Mutating a minibinder against an HPr domain-containing protein from Luteococcus

Target sequence: MRQQTVTVTIPGGIHARIAAELAAVVAAHTSSVFLMAGRMTSLARSWEVLGLGVSQGEQVTVIADGRDEEQALAAVVALLGH

Starting binder sequence: SEEEEERRERRRILFGLISLLLRHRRAAAAGEVDEDNRMTSSDQETLHRRILSFLAEEEREAAQ

Computed backbone of the complex, before any changes:
Amino acid sequence: MRQQTVTVTIPGGIHARIAAELAAVVAAHTSSVFLMAGRMTSLARSWEVLGLGVSQGEQVTVIADGRDEEQALAAVVALLGH
Amino acid sequence: SEEEEERRERRRILFGLISLLLRHRRAAAAGEVDEDNRMTSSDQETLHRRILSFLAEEEREAAQ
């Protein structure tokens, strides 16, 4: 398992277009990927990520676990910011 | 200390994963799971494995 906390740099935060991009990125990997913000955790490929309530400048912890966890983590981190 | 911060972060992550698992199990029992949010067998296996690893680590630390 690998995890990294990132600040979301996306204008408007995690919105519907970003949720769709997250699902596509996760689908390209075999690892399970989770997003955690505040007290809520979501599957990264799920529309539930919109319920995390993450705005630009807020932090999200990305958690990836599987054979390609480092690649999956890097792809999601790059999508969200640094 | 760095060890305490790492332990605290590990617990935060694992409680988040447990909470996600429980939320999805409750939704499934109520028949409220849609296909786009369904937890796959791989996702469930990952959550179970991490929960068990957390419990083993807690037991090891308590024995010290």

All structures and effects described here are computed predictions, and no binding has been measured.

1. What happens on changing binder leucine 20 to alanine and arginine 23 to tyrosine? Prediction: the modelled interface deteriorates, and the starting design remains the reference. In the binder's first helix, Leu20 rests against target Phe34, Thr41 and Ser42, while Arg23 hydrogen-bonds to the target's Thr41 backbone and forms a salt bridge with Glu48. The candidate cannot be placed reliably on the target. Lost packing or lost charge could be responsible, but the mutations are not separated.

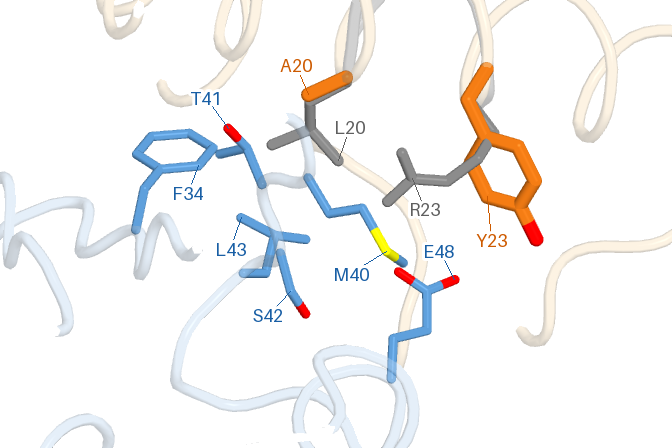
Leucine 20 to alanine and arginine 23 to tyrosine, with old side chains gray, new ones orange, and target residues including Phe34, Thr41 and Glu48 blue. Dashes in these pictures mark polar contacts in a single prediction; the text follows the consensus of the predictions, so the two can differ.

2. What follows from changing arginine 38 to methionine in the binder's loop? Prediction: computed binding holds about level, and the reference stays. Position 38 hydrogen-bonds to target Arg45 through its backbone, which methionine can do equally. Elsewhere, binder Phe54 gains contact with target Met1, and binder His24 loses its hydrogen bond to target Glu48.

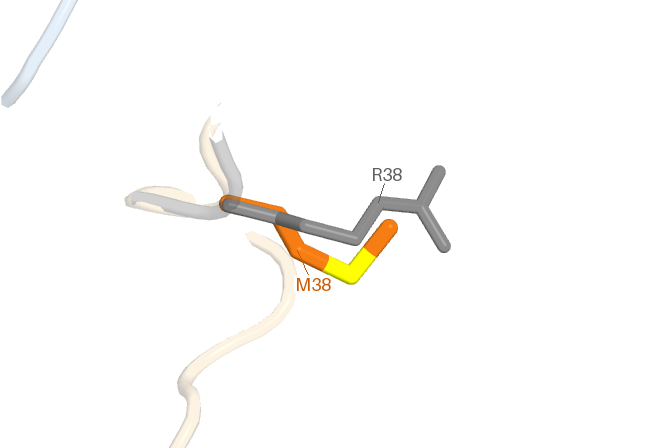
Arginine 38 to methionine, with no target residue close enough to draw.

3. What about binder arginine 38 to tryptophan? Prediction: the mutation is predicted to be tolerated, but is not kept. The backbone bond to target Arg45 survives again, and binder His24 again releases target Glu48. Three very different side chains fare alike, suggesting that the backbone does the work here.

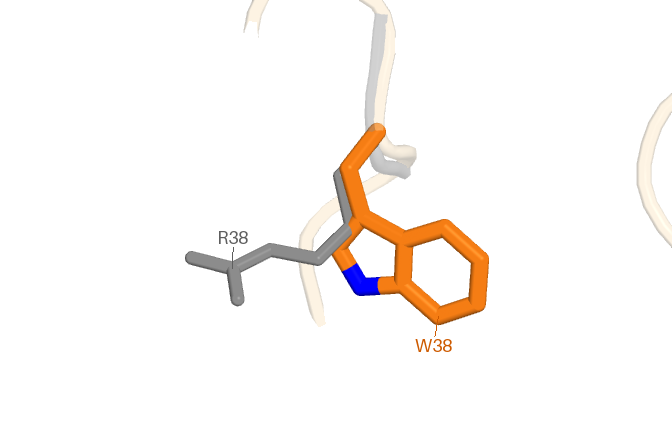
Arginine 38 to tryptophan, with no target residue within drawing range.

4. How does aspartate 43 to glutamate fare in the binder's second helix? Prediction: predicted affinity is about the same, so aspartate stays. The longer acid retains the salt bridge with target Arg45 and the contact with Leu43, but drops the hydrogen bond to Ser32. A new bond from the backbone of binder Asp36 to target Arg45 may compensate.

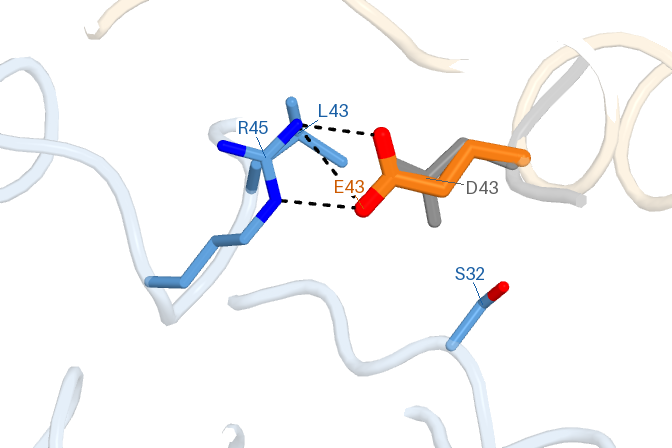
Aspartate 43 to glutamate beside target Ser32, Leu43 and Arg45.

5. What does binder aspartate 36 to alanine do? Prediction: the modelled interface is no better or worse, and the reference stands. This loop aspartate only grazes target Arg45, Ser46 and Trp47, so there is probably little to lose. Alanine just brushes Arg45, while binder Phe54 picks up target Met1.

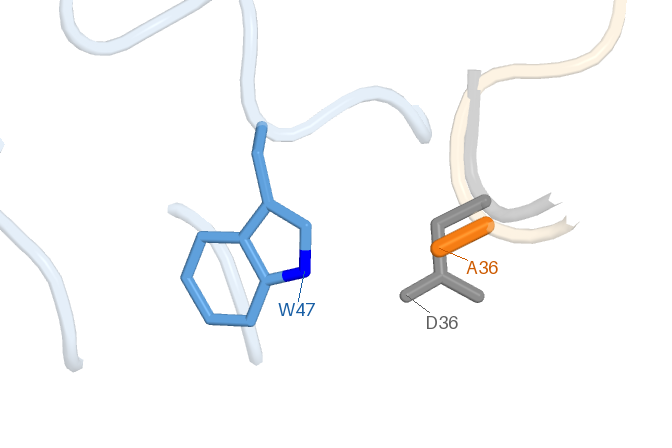
Aspartate 36 to alanine near target Trp47.

6. What comes of pairing binder isoleucine 13 to serine with arginine 23 to tyrosine? Prediction: the pair is predicted to weaken binding and is discarded. Ile13 lies against target Gln3 and Ile63, packing that a small polar serine is unlikely to replace, and tyrosine lacks the charge that pairs with target Glu48. No dependable bound arrangement emerges. Both candidates with Tyr23 share this fate, which casts suspicion on it without isolating it.

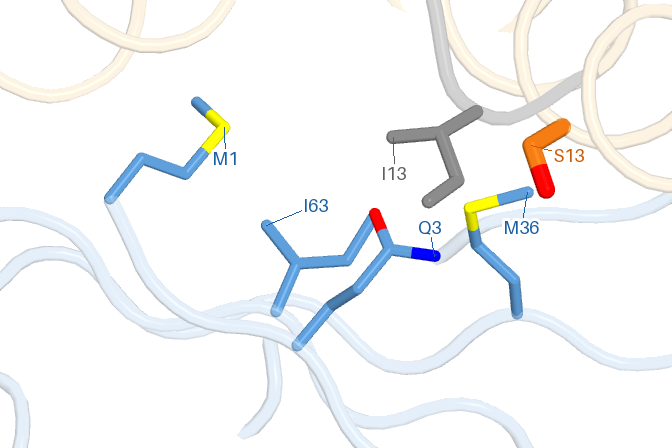
Isoleucine 13 to serine among target Met1, Gln3, Met36 and Ile63.

7. What is the effect of binder leucine 22 to isoleucine with asparagine 37 to glutamine? Prediction: computed binding hardly moves, and neither is kept. Position 22 has no lasting contact with the target in either form. Binder Gln37 preserves the hydrogen bond to target Ser46 and also lies against Trp47 and bonds to its backbone, yet these additions bring no evident benefit.

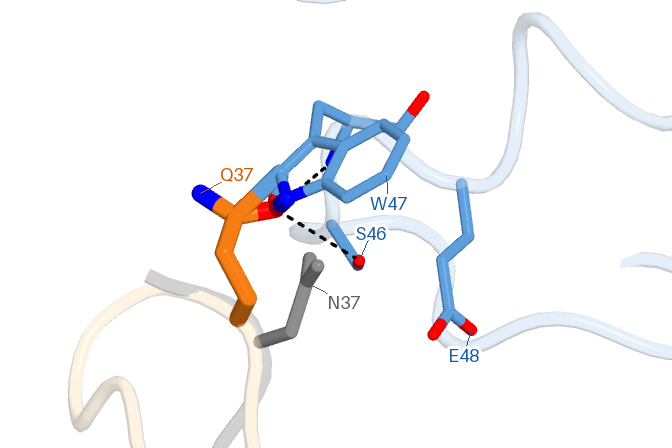
Asparagine 37 to glutamine beside target Ser46, Trp47 and Glu48.

8. How does the binder respond to leucine 17 to phenylalanine in its first helix? Prediction: the modelled interface improves, and this candidate becomes the reference. Leucine meets only target Phe34, whereas phenylalanine also reaches Met1 and Ile63. The broad ring probably covers this hydrophobic patch more fully. Binder Phe54 gains target Met1 too, although binder Ile13 leaves target Gln3, and binder Gly16 and Leu20 lose their contacts with target Thr41.

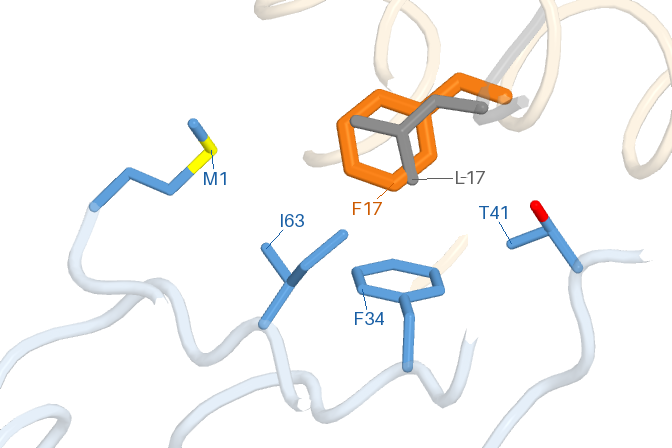
Leucine 17 to phenylalanine among target Met1, Phe34, Thr41 and Ile63.

9. What happens with binder phenylalanine 17 to methionine? Prediction: predicted affinity is lower, so Phe17 stays. Like leucine, methionine reaches target Phe34 but misses Met1 and Ile63. Binder Ile13 and Leu20 regain target Gln3 and Thr41, respectively, without making up the difference. The site appears to prefer an aromatic ring to either a branched or a flexible chain.

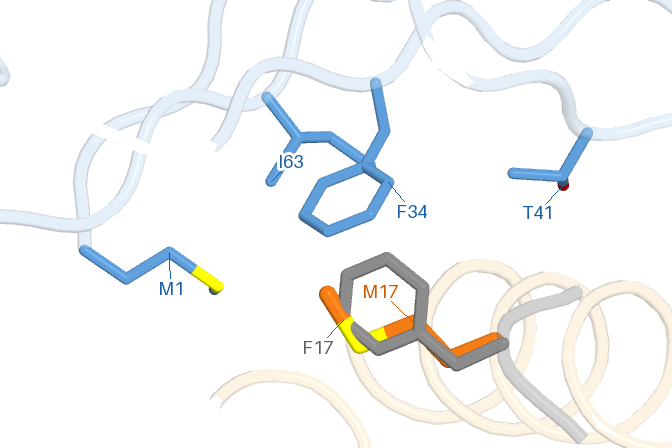
Phenylalanine 17 to methionine among target Met1, Phe34, Thr41 and Ile63.

10. What does binder glutamate 9 to glutamine do? Prediction: computed binding goes up, and Gln9 joins the reference. From the first helix, glutamate only skims target Gln3, Met36 and Thr61, while glutamine settles against Gln3 and hydrogen-bonds to it. The two are similar in size, so the gain plausibly comes from the neutral amide, which can donate hydrogen bonds as well as accept them.

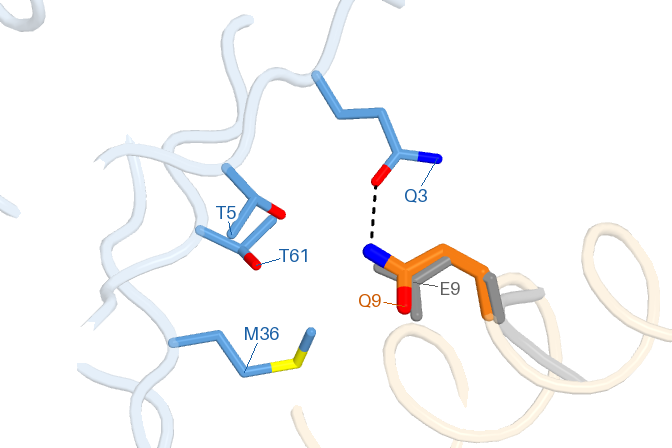
Glutamate 9 to glutamine near target Gln3, Thr5, Met36 and Thr61.

11. How does binder aspartate 43 to glutamate fare in this reference? Prediction: it is predicted to be tolerated, and is again left out. As before, target Leu43 and Arg45 stay engaged, the Ser32 bond goes, and the backbone of binder Asp36 bonds to target Arg45. Binder Gln9 also loses its packing against target Gln3, and binder Asn37 loses a bond to the target's Trp47 backbone.

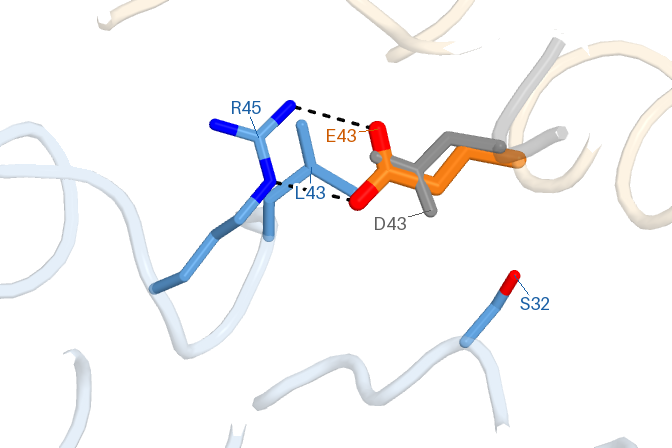
Aspartate 43 to glutamate with target Ser32, Leu43 and Arg45.

12. What results from binder aspartate 36 to glutamate plus arginine 50 to leucine? Prediction: together they are predicted to strengthen binding, and both enter the reference. Position 36 still only grazes target Arg45 and Trp47. In the second helix, Leu50 keeps arginine's contacts with target Met1 and Asp65 but gives up the salt bridge to Asp65. Packing is also lost between binder Gln9 and target Gln3, and between binder Phe17 and target Met1. Leucine may suit the nonpolar Met1 better, but the contacts do not explain the gain, and neither mutation is tested alone.

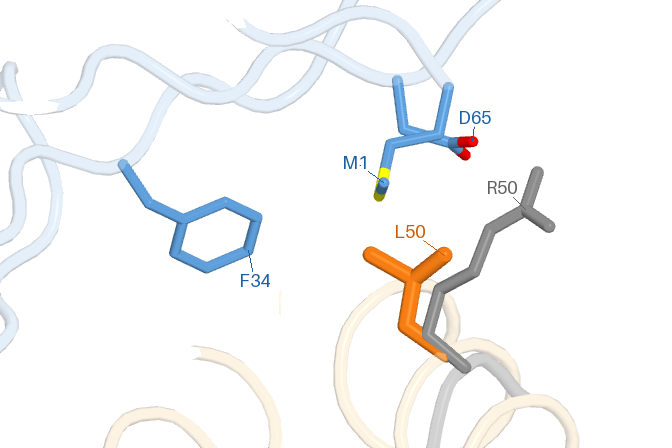
Arginine 50 to leucine near target Met1, Phe34 and Asp65.

13. What about histidine 48 to glutamine with phenylalanine 54 to leucine, both in the binder's second helix? Prediction: predicted affinity is essentially unchanged, and neither is adopted. Position 48 has no stable target partner before or after, and Leu54 loses the ring's contact with target Met1. Binder Gln9 gains a hydrogen bond to target Thr61 and binder Phe17 meets target Thr41, perhaps offsetting that loss.

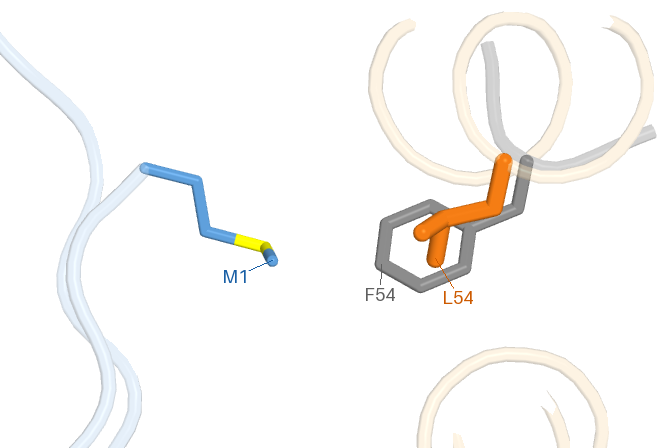
Phenylalanine 54 to leucine beside target Met1.

14. What follows from binder serine 41 to proline? Prediction: computed binding stays level, and serine is retained. Neither residue makes steady contact with the target. Proline often disrupts helices, but this position lies near the start of the second helix, where its ring is probably easier to accommodate.

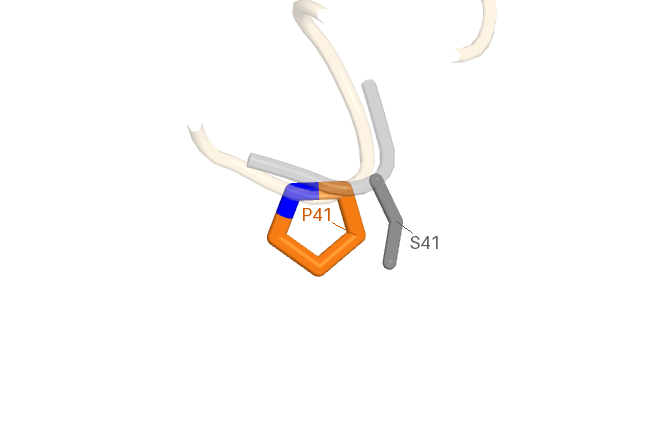
Serine 41 to proline, with no target residue near enough to show.

15. How does leucine 47 to isoleucine fare in the binder's second helix? Prediction: the mutation is predicted to be damaging, so Leu47 stays. Both residues lie against target Phe34, and binder Phe17 even gains target Thr41, so the contacts alone give no explanation. Isoleucine branches closer to the backbone, which may fit the ring or the helix less well.

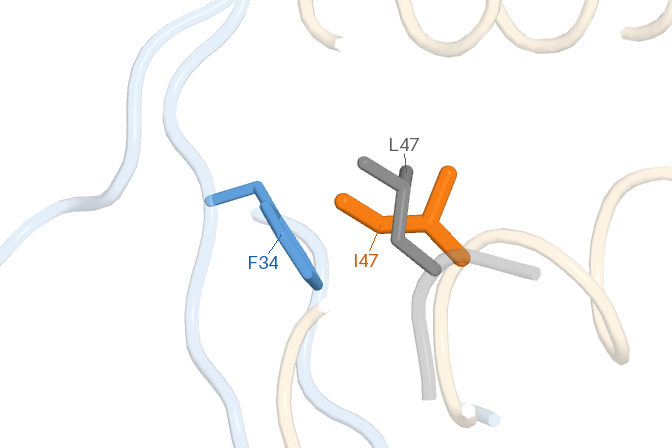
Leucine 47 to isoleucine beside target Phe34.

16. What does leucine 21 to arginine do in the binder's first helix? Prediction: the modelled interface holds steady, and the reference is unchanged. Neither side chain engages the target consistently, which probably explains why exchanging a hydrophobic group for a charge matters so little.

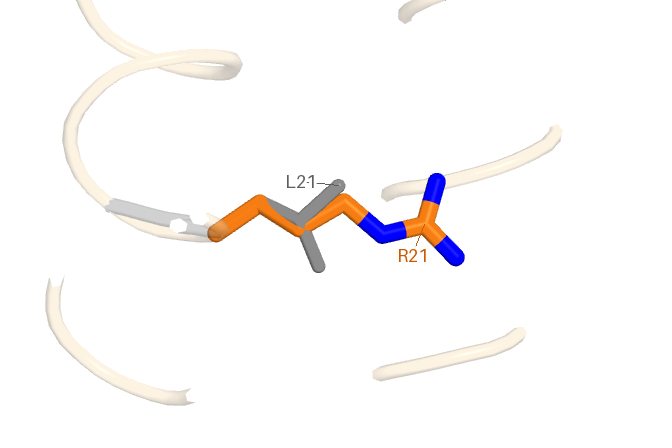
Leucine 21 to arginine, with no target residue close enough to appear.

17. What happens with binder leucine 20 to valine? Prediction: predicted affinity is much the same, and leucine stays. Valine keeps target Ser42 and exchanges Phe34 for Thr41 and Leu43, so a smaller hydrophobic residue seems able to find alternative packing. Binder Arg12 gains a hydrogen bond to the target's Gly38 backbone, while binder Gln9 loses its bond to target Gln3.

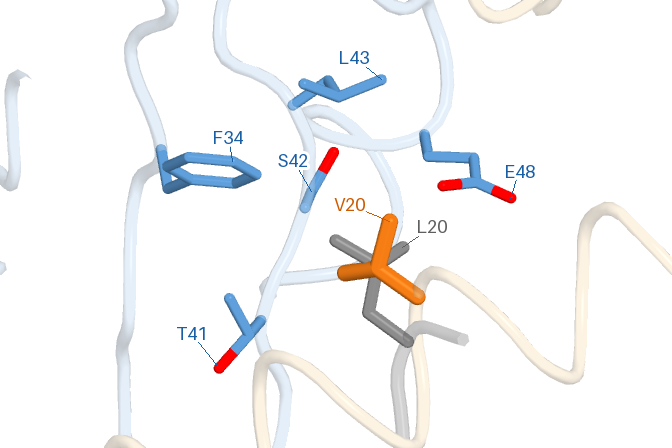
Leucine 20 to valine near target Phe34, Thr41, Ser42 and Leu43.

18. What is the effect of glutamate 36 to tryptophan in the binder's loop? Prediction: computed binding barely shifts, so Glu36 remains. Where glutamate skims target Arg45 and Trp47, tryptophan rests on target Ala19 and Trp47. However, binder Arg38 now sits close to target Arg45, and repulsion between these positive charges may cancel the added packing.

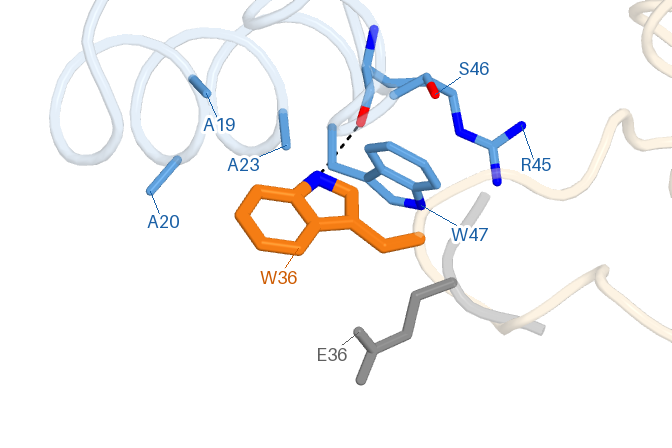
Glutamate 36 to tryptophan near target Ala19, Arg45 and Trp47.

19. What comes of serine 42 to threonine in the binder's second helix? Prediction: the mutation is predicted to be neutral, and is not kept. Serine brushes target Ser32, and threonine brushes Thr30 as well. The extra methyl group apparently makes too little contact to matter.

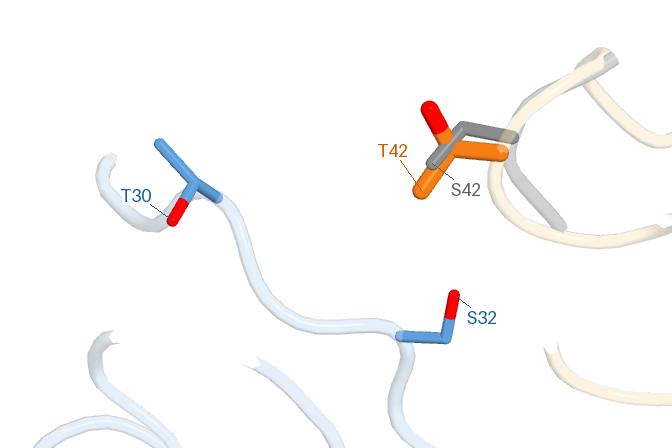
Serine 42 to threonine near target Thr30 and Ser32.

The best design overall is candidate 12, with a confidently modelled interface and predicted binding far better than at the start. It carries glutamate 9 to glutamine, leucine 17 to phenylalanine, aspartate 36 to glutamate and arginine 50 to leucine.

Final binder sequence: SEEEEERRQRRRILFGFISLLLRHRRAAAAGEVDEENRMTSSDQETLHRLILSFLAEEEREAAQ

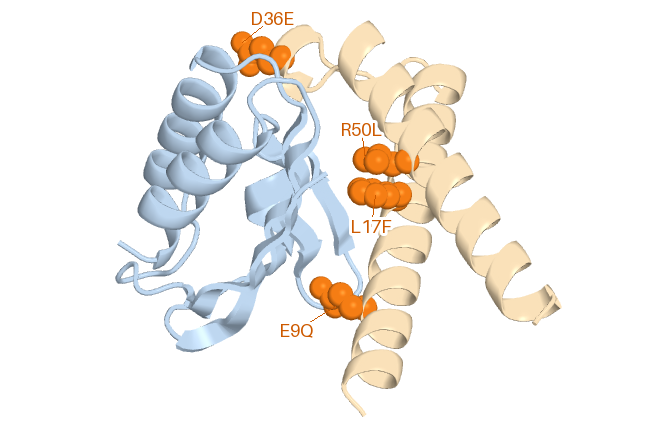
The final complex, with the target pale blue, the binder pale orange and side chains that differ from the start as orange spheres.

The predictions favor a binder that covers target Phe34, Ile63 and Met36 with hydrophobic side chains: an aromatic ring at binder position 17, isoleucine at 13, leucine at 47, and leucine or valine at 20. They also favor a neutral amide at 9 facing target Gln3, and Leu50 beside target Met1, at least when paired with binder Glu36. Around this center, the best model keeps binder Arg23 opposite target Glu48, binder Arg49 opposite target Asp65, and an acid at 43 opposite target Arg45. Binder Asn37 and the backbone at 38 hydrogen-bond to the target from Arg45 to Trp47.

The mutations tried at binder positions 21, 38, 41 and 42 bring no predicted gain. The predictions argue against methionine at 17, isoleucine at 47, and replacing Arg23 with tyrosine while shrinking the hydrophobic side chain at 13 or 20.